Sequence changes in a 64-residue minibinder against a Phenylobacterium response regulator

Target, a response regulator from Phenylobacterium (possibly one domain of it): MGRVLVVEDDHAICAFITDVLEEAGLETVCVQTDRAAYAVLATSPTFRALVLDINLGSGTTGYDVGRFARQAIPDLPVIYMSGETSESSFEAFGVSDSEFLAKPFTRDELLSALRKHEARTLTQTEGP
Binder, starting design: QQEEEEEERKRIIIAAIYLLKREVKDELRELAIKKGLDEETIERIIKKIDEQFDALYNIIRQIQ

A model of the two together, with the target as the first chain:
């Protein structure tokens, strides 16, 4: 039943991500603000993955959404998107075991990031 | 049932505190830039703020 939560303030990018994920059989919910993301995560913590623009608003706002999401849904796969690539920022503020996806990205790059994270999660749950 | 409602209330409270933290960080960053602090110093201060709020979130999660 898990849906993918997408947090992206650019409606065109949100539509692109939604189209890619739905063609892959993944139901999506897209919100445009950190406030909306906090609300849905707090009241309906049932998402299977989070795809998140780290340039949401200013400062570290996007990273904060990812941190809250992991508190609400332990082990949630998190993919951070950024138009300005900075591995040091991602390494400093990104949640553990998350993925980074530089804009612009292709359909295959998005799906690959989701599959890579899901493979890691399955390995952890299939332990001895 | 009652535990699920309590967990939701904790998540809502923590979410509200995250929104407050965003406002604090935005105002502090703007002031720090005006005072001429370099980006490295600003990021260090922001990280310490995150650490204090994380401790608060942990306390809230433990409340019965």
């Amino acid at each position: 039943m898990g849906r993918v939560l997408v947090v992206e303030d650019d409606h065109a990018i949100c539509a692109f991500i939604t189209d890619v994920l739905e063609e892959a059989g993944l139901e999506t919910v897209c919100v445009q603000t950190d406030r909306a993301a906090y609300a849905v995560l707090a009241t309906s913590p049932t998402f299977r993955a989070l795809v998140l623009d780290i340039n949401l608003g200013s400062g570290t706002t996007g990273y904060d959404v990812g941190r809250f999401a992991r508190q609400a849904i332990p082990d949630l796969p998190v993919i951070y998107m950024s138009g300005e690539t900075s591995e040091s920022s991602f390494e400093a503020f990104g949640v553990s075991d998350s993925e980074f996806l530089a804009k612009p990205f292709t359909r295959d790059e998005l799906l690959s990031a989701l599959r890579k994270h899901e493979a890691r999660t399955l390995t952890q749950t299939e332990g001895p | 049932q009652q535990e699920e409602e309590e967990e939701e209330r904790k998540r809502i409270i923590i979410a509200a505190i995250y929104l407050l933290k965003r406002e604090v960080k935005d105002e502090l960053r703007e002031l720090a830039i005006k005072k001429g602090l370099d980006e490295e110093t600003i990021e260090r201060i922001i990280k310490k703020i995150d650490e204090q709020f994380d401790a608060l979130y942990n306390i809230i999660r433990q409340i019965q």

Response regulators are bacterial signalling proteins that are typically switched by phosphorylation of an aspartate. The site addressed here was formed mainly by two stretches of helix on the target. One carried Asp34, Arg35, Tyr38, Leu41, Ala42 and Thr43, and the other carried Thr61, Asp64, Arg67, Phe68, Gln71 and Ala72. Loop residues Pro45, Ser58, Gly59 and Thr60 completed it. The surface was therefore mixed, with the rings of Tyr38 and Phe68 set among acidic and basic side chains.

The starting binder met this surface mostly through its first helix. Binder Ile14, Ala15, Tyr18 and Leu19 supplied the less polar contacts, while Lys21, Arg22 and Lys25 formed salt bridges with target aspartates. Binder Arg11 reached the backbone of target Ala42. The second helix contributed less, chiefly a salt bridge from binder Asp54 to target Arg67.

All structures and outcomes reported here were calculated, and none was measured. Each candidate was built on the template, meaning the best design found up to that point, and was compared with it.

The first candidate combined histidine in place of Arg11 with leucine in place of Arg61. Introduced into the template, the pair was predicted to produce a large loss in binding. In the template, the binder Arg11 side chain hydrogen-bonded to the backbone of target Ala42 and lay against Ala42, Pro45 and Ala72, whereas Arg61 only grazed target Gln71. The candidate gave no reliable placement, so its new contacts could not be read. Histidine is shorter than arginine and may not have replaced that reach, but the two edits were not separated. The template was unchanged.

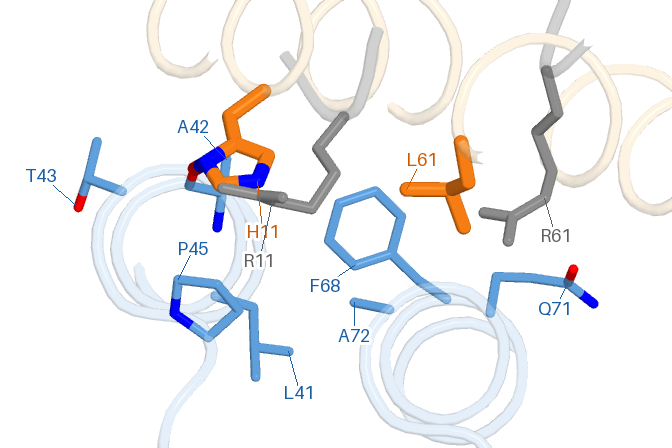
Close-up of histidine in place of Arg11 and leucine in place of Arg61, with the old side chains in gray, the new ones in orange and target residues, including Ala42, Pro45, Gln71 and Ala72, in blue. Here and below, any dashes link polar atoms that lie close in one sampled model; the text counts only contacts that most of the models share.

The next candidate carried tyrosine in place of Arg11, tryptophan in place of Ile14 and valine in place of Glu43. The model suggested that these edits together left affinity for the target far lower than before. Binder Ile14 had rested against target Phe68, and binder Glu43 against target Phe93 at the edge of the interface. Again the placement was too uncertain to show what the new side chains touched. The larger ring at position 14 may have been hard to fit, though the blame could not be divided among the three edits. The template stood.

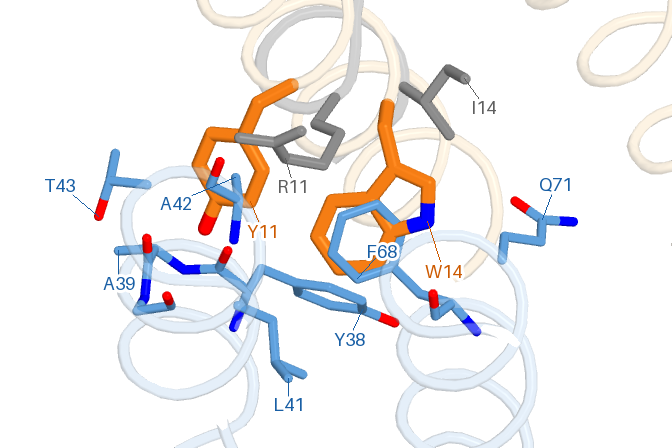
Close-up of tyrosine in place of Arg11 and tryptophan in place of Ile14, laid onto the earlier design's pose, with target residues including Ala42, Phe68 and Gln71.

Valine in place of Glu8, tyrosine in place of Asp50 and glycine in place of Asp54 were then tried together. Against the template, this variant was predicted to lose on affinity. Valine at position 8 kept only a marginal contact with target Ala42, where glutamate had lain against Thr43. Tyrosine at position 50 removed a like charge near target Asp64 but gained little contact. Glycine, having no side chain, could not keep the salt bridge from position 54 to target Arg67, a likely contributor to the loss, although the edits were not tested singly. None was carried forward.

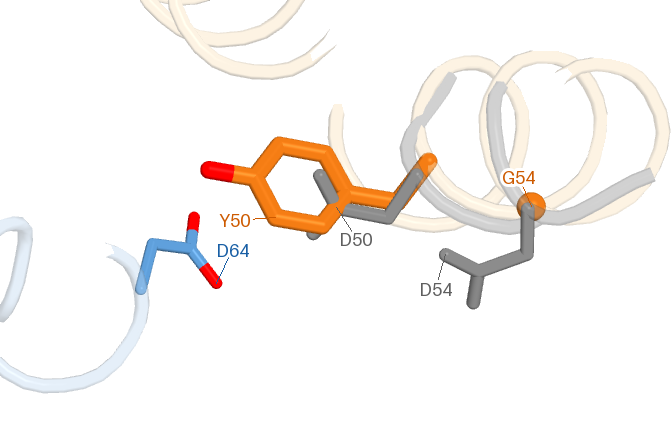
Close-up of tyrosine in place of Asp50 and glycine in place of Asp54, with the old binder laid onto the new pose and target Asp64 drawn.

A single edit followed, methionine in place of Arg61. Introduced into the template, it was predicted to produce a large loss in binding. Both the old and the new side chain made only slight contact with target Gln71. Elsewhere, binder Glu23 gained a salt bridge with target Arg35, while the hydrogen bond between binder Lys25 and target Thr60 disappeared, as did the contact of binder Ala15 with Tyr38. These mixed changes did not explain so large a drop. The template kept Arg61.

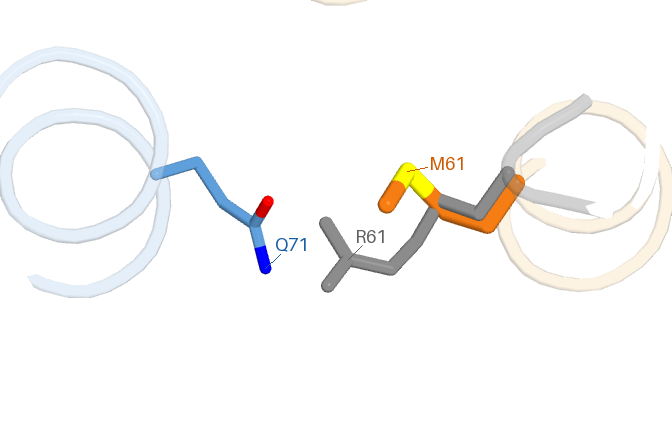
Close-up of methionine in place of Arg61, with the old binder laid onto the new pose and target Gln71 drawn.

The next edit was histidine in place of Tyr18, at the centre of the first helix's contact face. The model suggested that it left affinity for the target far lower than before. The template's tyrosine lay against target Tyr38, Asp64, Arg67, Phe68 and Gln71, and also hydrogen-bonded to Gln71. Histidine kept Tyr38 and Phe68 and gained a hydrogen bond to Tyr38, but lost contact with the other three. Its smaller, more polar ring probably covered too little of the surface. Tyr18 was retained.

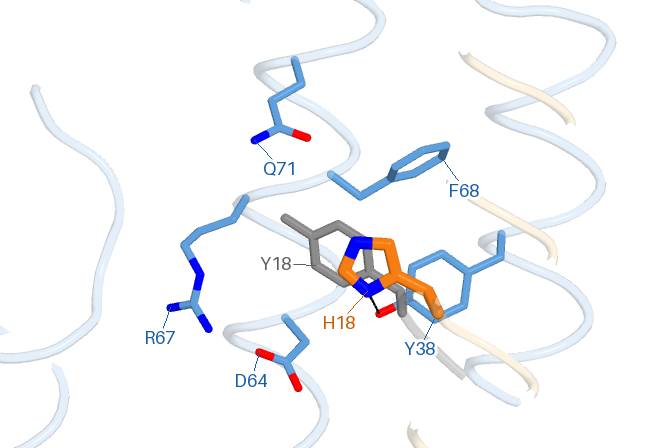
Close-up of histidine in place of Tyr18, with target Tyr38, Asp64, Arg67, Phe68 and Gln71.

On the second helix, asparagine was placed in place of Asp50. Against the template, the asparagine variant was predicted to lose on affinity. The aspartate had sat near target Asp64, a like charge that asparagine removed, and the new side chain made slight contact with Asp64, Arg67 and Phe93. The hydrogen bond between binder Lys25 and target Thr60 was also lost. Relief of a repulsion would be expected to help, so the contacts did not account for the result. Asp50 stayed.

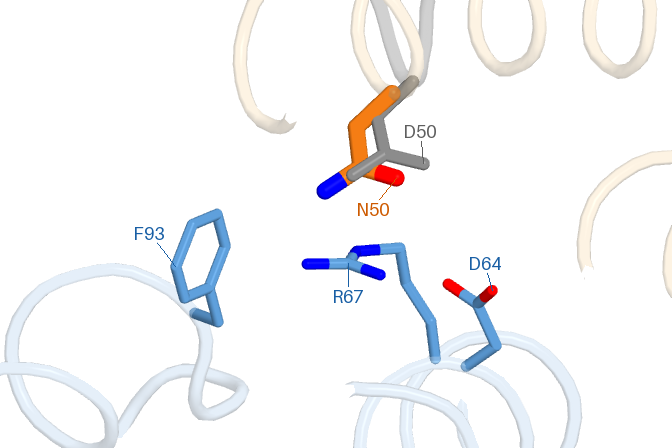
Close-up of asparagine in place of Asp50, with target Asp64, Arg67 and Phe93.

Arginine in place of Ile14 was examined next. Introduced into the template, it was predicted to produce a loss in binding. Isoleucine had rested against target Phe68, and arginine made only slight contact with that ring. Two contacts appeared elsewhere: binder Arg22 against target Asp34, and a hydrogen bond between binder Tyr57 and target Gln71. They evidently did not compensate. A long, charged side chain was probably a poor match for the nonpolar ring of Phe68. Ile14 remained in the template.

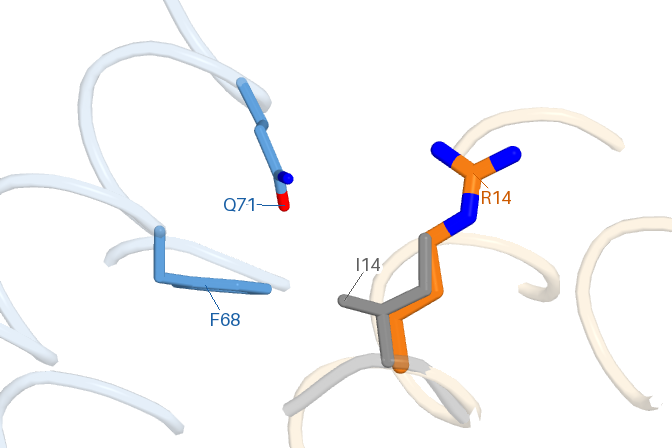
Close-up of arginine in place of Ile14, with target Phe68 and Gln71.

Position 61 was revisited with aspartate in place of Arg61. The model suggested that this edit left affinity for the target about where it was. Aspartate made no lasting contact with the target, and the arginine it replaced had only grazed Gln71, so little was there to lose. The contact of binder Ile12 with target Thr43 also vanished, without visible cost. The template was not changed.

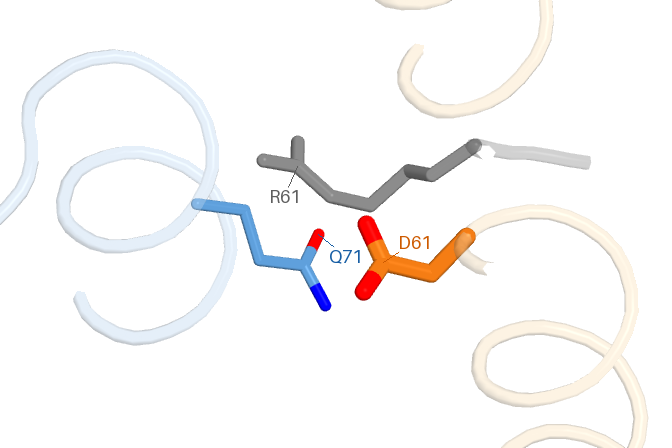
Close-up of aspartate in place of Arg61, with target Gln71.

Three edits then came together: phenylalanine in place of Tyr18, isoleucine in place of Tyr57 and tryptophan in place of Arg61. Against the template, this variant was predicted to win on affinity. Phenylalanine gave up the hydrogen bond to target Gln71 but still lay against Tyr38, Asp64, Arg67 and Phe68. Isoleucine at position 57, like the tyrosine before it, made slight contact with Gln71. Tryptophan at position 61 lay firmly against Gln71, and its broad ring may have helped, but the gain belonged to the set. All three edits entered the template.

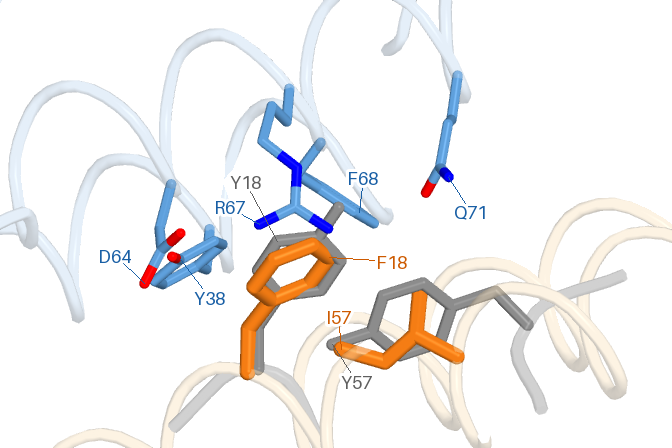
Close-up of phenylalanine in place of Tyr18 and isoleucine in place of Tyr57, with target Tyr38, Asp64, Arg67, Phe68 and Gln71.

To this new template were added leucine in place of Glu6 and leucine in place of Ile42. Introduced together, they were predicted to produce a gain in binding. Neither position had a lasting contact with the target before or after. Away from the edits, the salt bridge between binder Lys25 and target Asp64 returned, and binder Trp61 gained a hydrogen bond to target Gln71. How residues so remote brought this about was not clear from the contacts. Both leucines were carried forward.

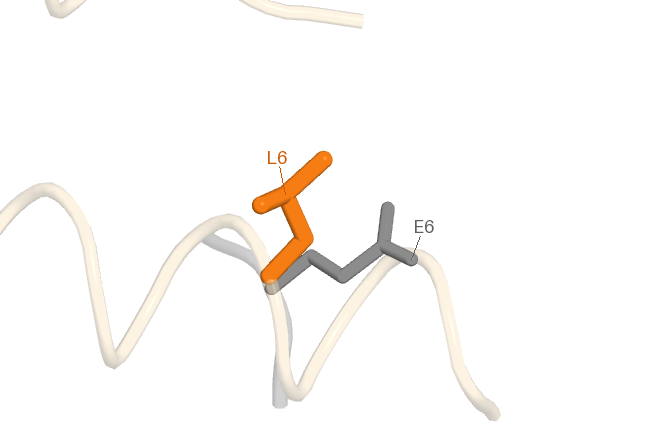
Close-up of leucine in place of Glu6, where no target residue is close enough to be drawn.

The next candidate had valine in place of Leu19. The model suggested that this edit left affinity for the target about where it was. Leucine had lain against target Asp34, Arg35 and Tyr38, and the shorter valine kept the last two. Retaining a nonpolar side chain against Arg35 and Tyr38 was probably enough to hold the level. Leu19 stayed in the template.

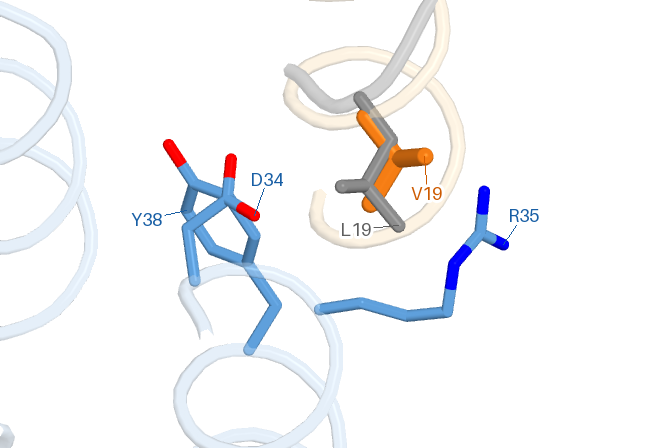
Close-up of valine in place of Leu19, with target Asp34, Arg35 and Tyr38.

The same valine in place of Leu19 was then paired with methionine in place of Lys21. Against the template, the double variant was predicted to lose on affinity. Since the valine alone had made little difference, the loss pointed to position 21. There, lysine had formed a salt bridge with target Asp64, albeit near the like charge of Arg67. Methionine still touched Asp64 but, being uncharged, could not pair with it, which probably outweighed the relief from Arg67. Neither edit was kept.

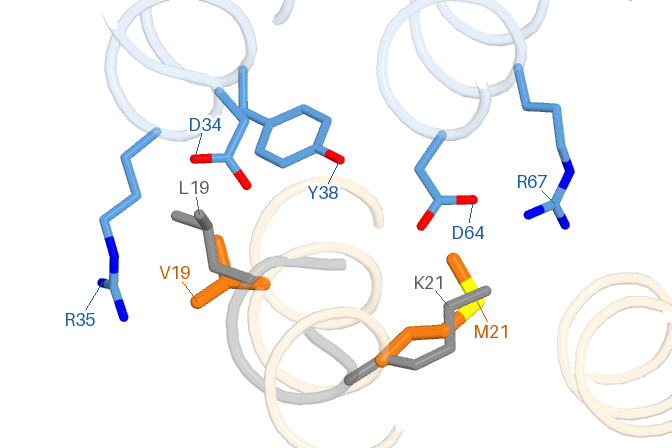
Close-up of valine in place of Leu19 and methionine in place of Lys21, with target Asp34, Arg35, Tyr38, Asp64 and Arg67.

Position 14 was tested again, now with alanine in place of Ile14. Introduced into the template, it was predicted to produce a gain in binding. Alanine still rested against target Phe68. In addition, binder Phe18 gained contact with target Arg67 and Gln71, and binder Trp61 came to rest against Phe68. The smaller side chain may have left room for these larger rings to settle. Ala14 became part of the template.

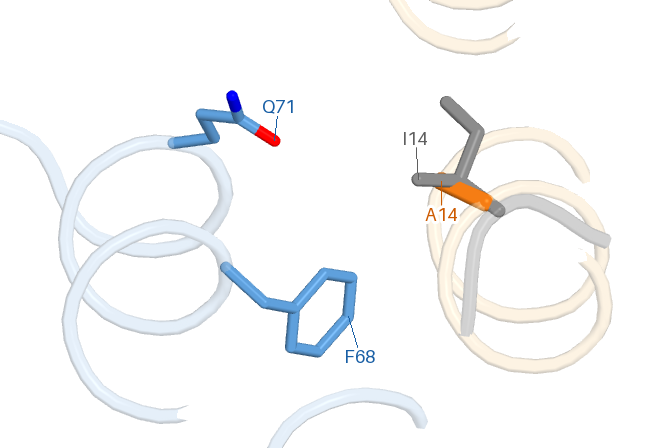
Close-up of alanine in place of Ile14, with target Phe68 and Gln71.

Near the start of the first helix, serine was put in place of Glu8. The model suggested that this edit left affinity for the target about where it was. Glutamate had made only slight contact with target Ala42 and Thr43, and serine made none that lasted. A contact this thin was probably worth little. The template kept Glu8.

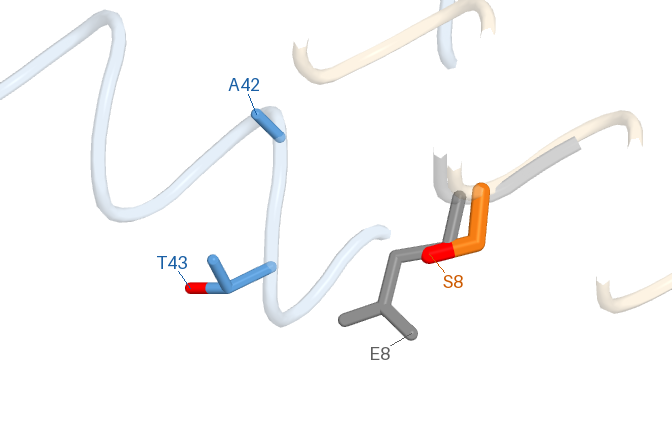
Close-up of serine in place of Glu8, with target Ala42 and Thr43.

Leucine in place of Arg29 and histidine in place of Trp61 were tried as a pair. Against the template, this variant was predicted roughly to tie on affinity. Position 29 made only slight contact with target Ser58 and Gly59 either way. Histidine, however, lost all that Trp61 had held: its contact with Phe68 and its contact and hydrogen bond with Gln71. Binder Glu8 gained contact with target Thr43, and binder Glu43 and Ile46 with Phe93. Whether these offset the loss could not be established. Neither edit was adopted.

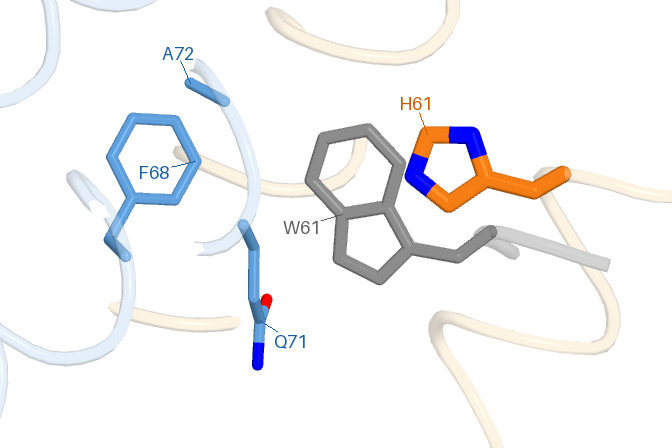
Close-up of histidine in place of Trp61, with target Phe68, Gln71 and Ala72.

Another pair placed glutamine in place of Ile57 and asparagine in place of Trp61. Introduced into the template, the two were predicted to produce a large loss in binding. Asparagine, like histidine before it, made no lasting contact with the target. Glutamine touched Gln71 as slightly as isoleucine had. Binder Glu43 and Ile46 again reached target Phe93, so those contacts were no guarantee of a good result. The contacts did not show which edit did the harm, and both were dropped.

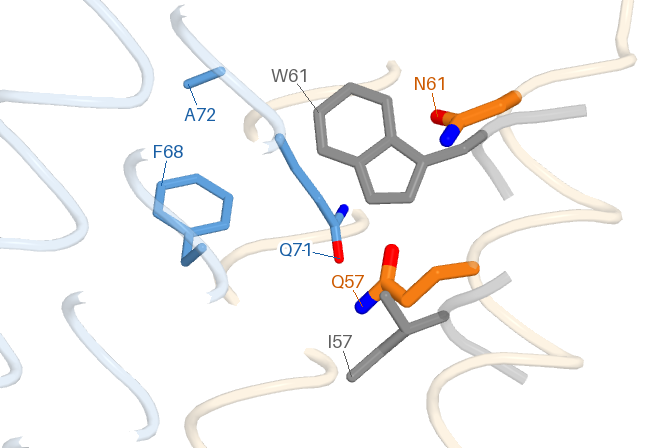
Close-up of asparagine in place of Trp61 and glutamine in place of Ile57, with target Phe68, Gln71 and Ala72.

Methionine in place of Arg11 was next combined with isoleucine in place of Ala15. The model suggested that the pair left affinity for the target far lower than before. Methionine lay against target Ala42 and Phe68 but could not form arginine's hydrogen bond to the Ala42 backbone. Isoleucine kept the contacts of Ala15 with Tyr38 and Phe68. Binder Ala14 and Trp61 both lost their contact with Phe68. The missing hydrogen bond was a plausible factor, but the added bulk at position 15 could not be excluded. The template was unchanged.

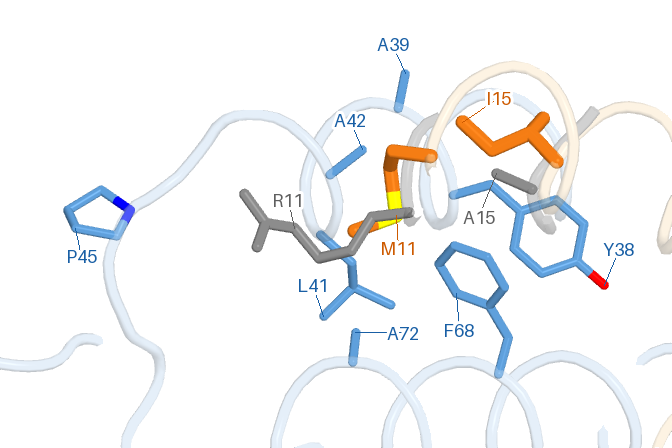
Close-up of methionine in place of Arg11 and isoleucine in place of Ala15, with target residues including Tyr38, Ala42, Pro45, Phe68 and Ala72.

The last edit at position 11 stood alone: tryptophan in place of Arg11. Against the template, the tryptophan variant was predicted to lose heavily on affinity. The new ring lay against target Ala42, Phe68 and Ala72, yet the hydrogen bond to the Ala42 backbone was gone, and binder Trp61 lost its contacts with Phe68 and Gln71. Broad nonpolar contact evidently did not replace what the arginine supplied. Arg11 was retained.

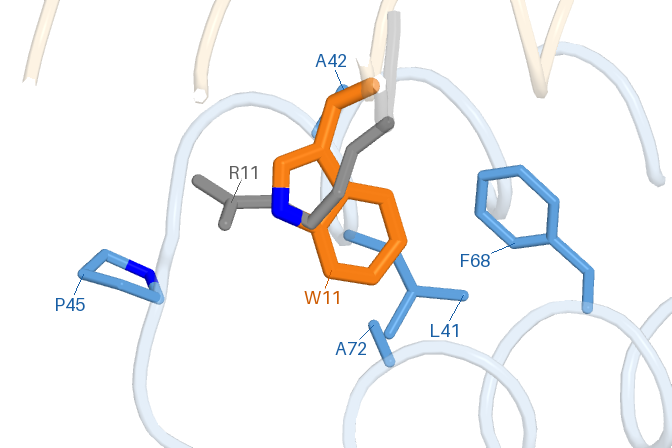
Close-up of tryptophan in place of Arg11, with target Leu41, Ala42, Pro45, Phe68 and Ala72.

The final candidate had lysine in place of Leu19 and methionine in place of Glu23. Introduced into the template, the pair was predicted to produce a large loss in binding. Lysine still lay against target Arg35 and Tyr38 but set a like charge beside Arg35. Methionine abandoned the salt bridge that Glu23 had made with the same arginine. Both changes made the binder less suited to a positive charge, a likely reason for the drop, though their shares were not resolved. The template stood.

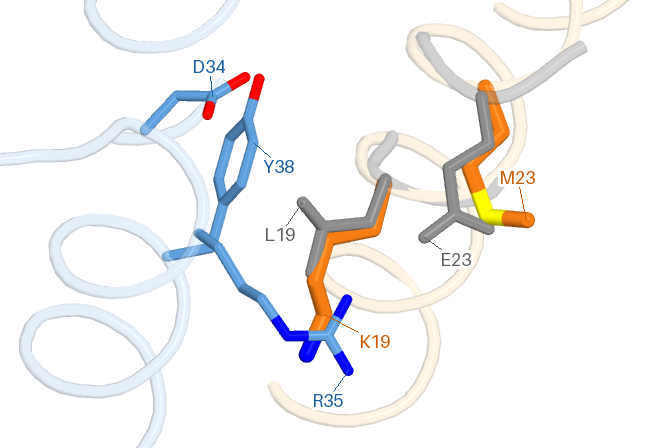
Close-up of lysine in place of Leu19 and methionine in place of Glu23, with target Asp34, Arg35 and Tyr38.

The best design overall was therefore the one completed by alanine in place of Ile14. It also carried Leu6, Phe18, Leu42, Ile57 and Trp61, and it was predicted to bind far better than the starting design.

Binder, final design: QQEEELEERKRIIAAAIFLLKREVKDELRELAIKKGLDEETLERIIKKIDEQFDALINIIWQIQ

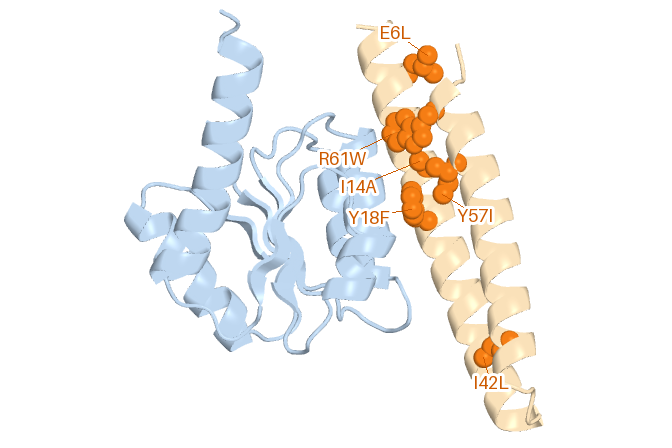
The whole final complex, with the target in pale blue, the binder in pale orange and the side chains that differ from the start shown as orange spheres.

Taken together, the predictions favored a binder whose first helix matches the target's mixed surface residue by residue. At binder position 11 they favored arginine, which hydrogen-bonds to the backbone of target Ala42; every replacement tried was predicted to be far worse, and tryptophan showed this in isolation. At position 14, facing target Phe68, they favored small, nonpolar alanine over isoleucine, and disfavored arginine. At position 18 they favored a large aromatic ring spanning Tyr38 to Gln71: histidine fell well short, while phenylalanine succeeded, though only in company with other edits.

Position 19 accepted leucine or valine against target Arg35 and Tyr38, and lysine there is best avoided, with the caution that it was tested only alongside a change at position 23. Lysine at position 21 was favored for its salt bridge with target Asp64. Glutamate at 23 and aspartate at 54 each paired with a target arginine, and both were lost only in combinations that fared worse. Arg22, Lys25 and Asp26 made polar contacts in the final design but were never varied, so their importance remains an expectation.

The second helix gave less certain lessons. Aspartate at position 50 was favored over asparagine despite lying near target Asp64. Tryptophan at position 61 accompanied a gain and touched Phe68 and Gln71, yet the histidine variant roughly tied, so it appeared useful but not essential. Leucines at positions 6 and 42 helped as a pair without touching the target. Above all, the predictions advised against trading a well-matched charge or hydrogen bond for mere nonpolar bulk, and against placing a charge where the target offers a ring.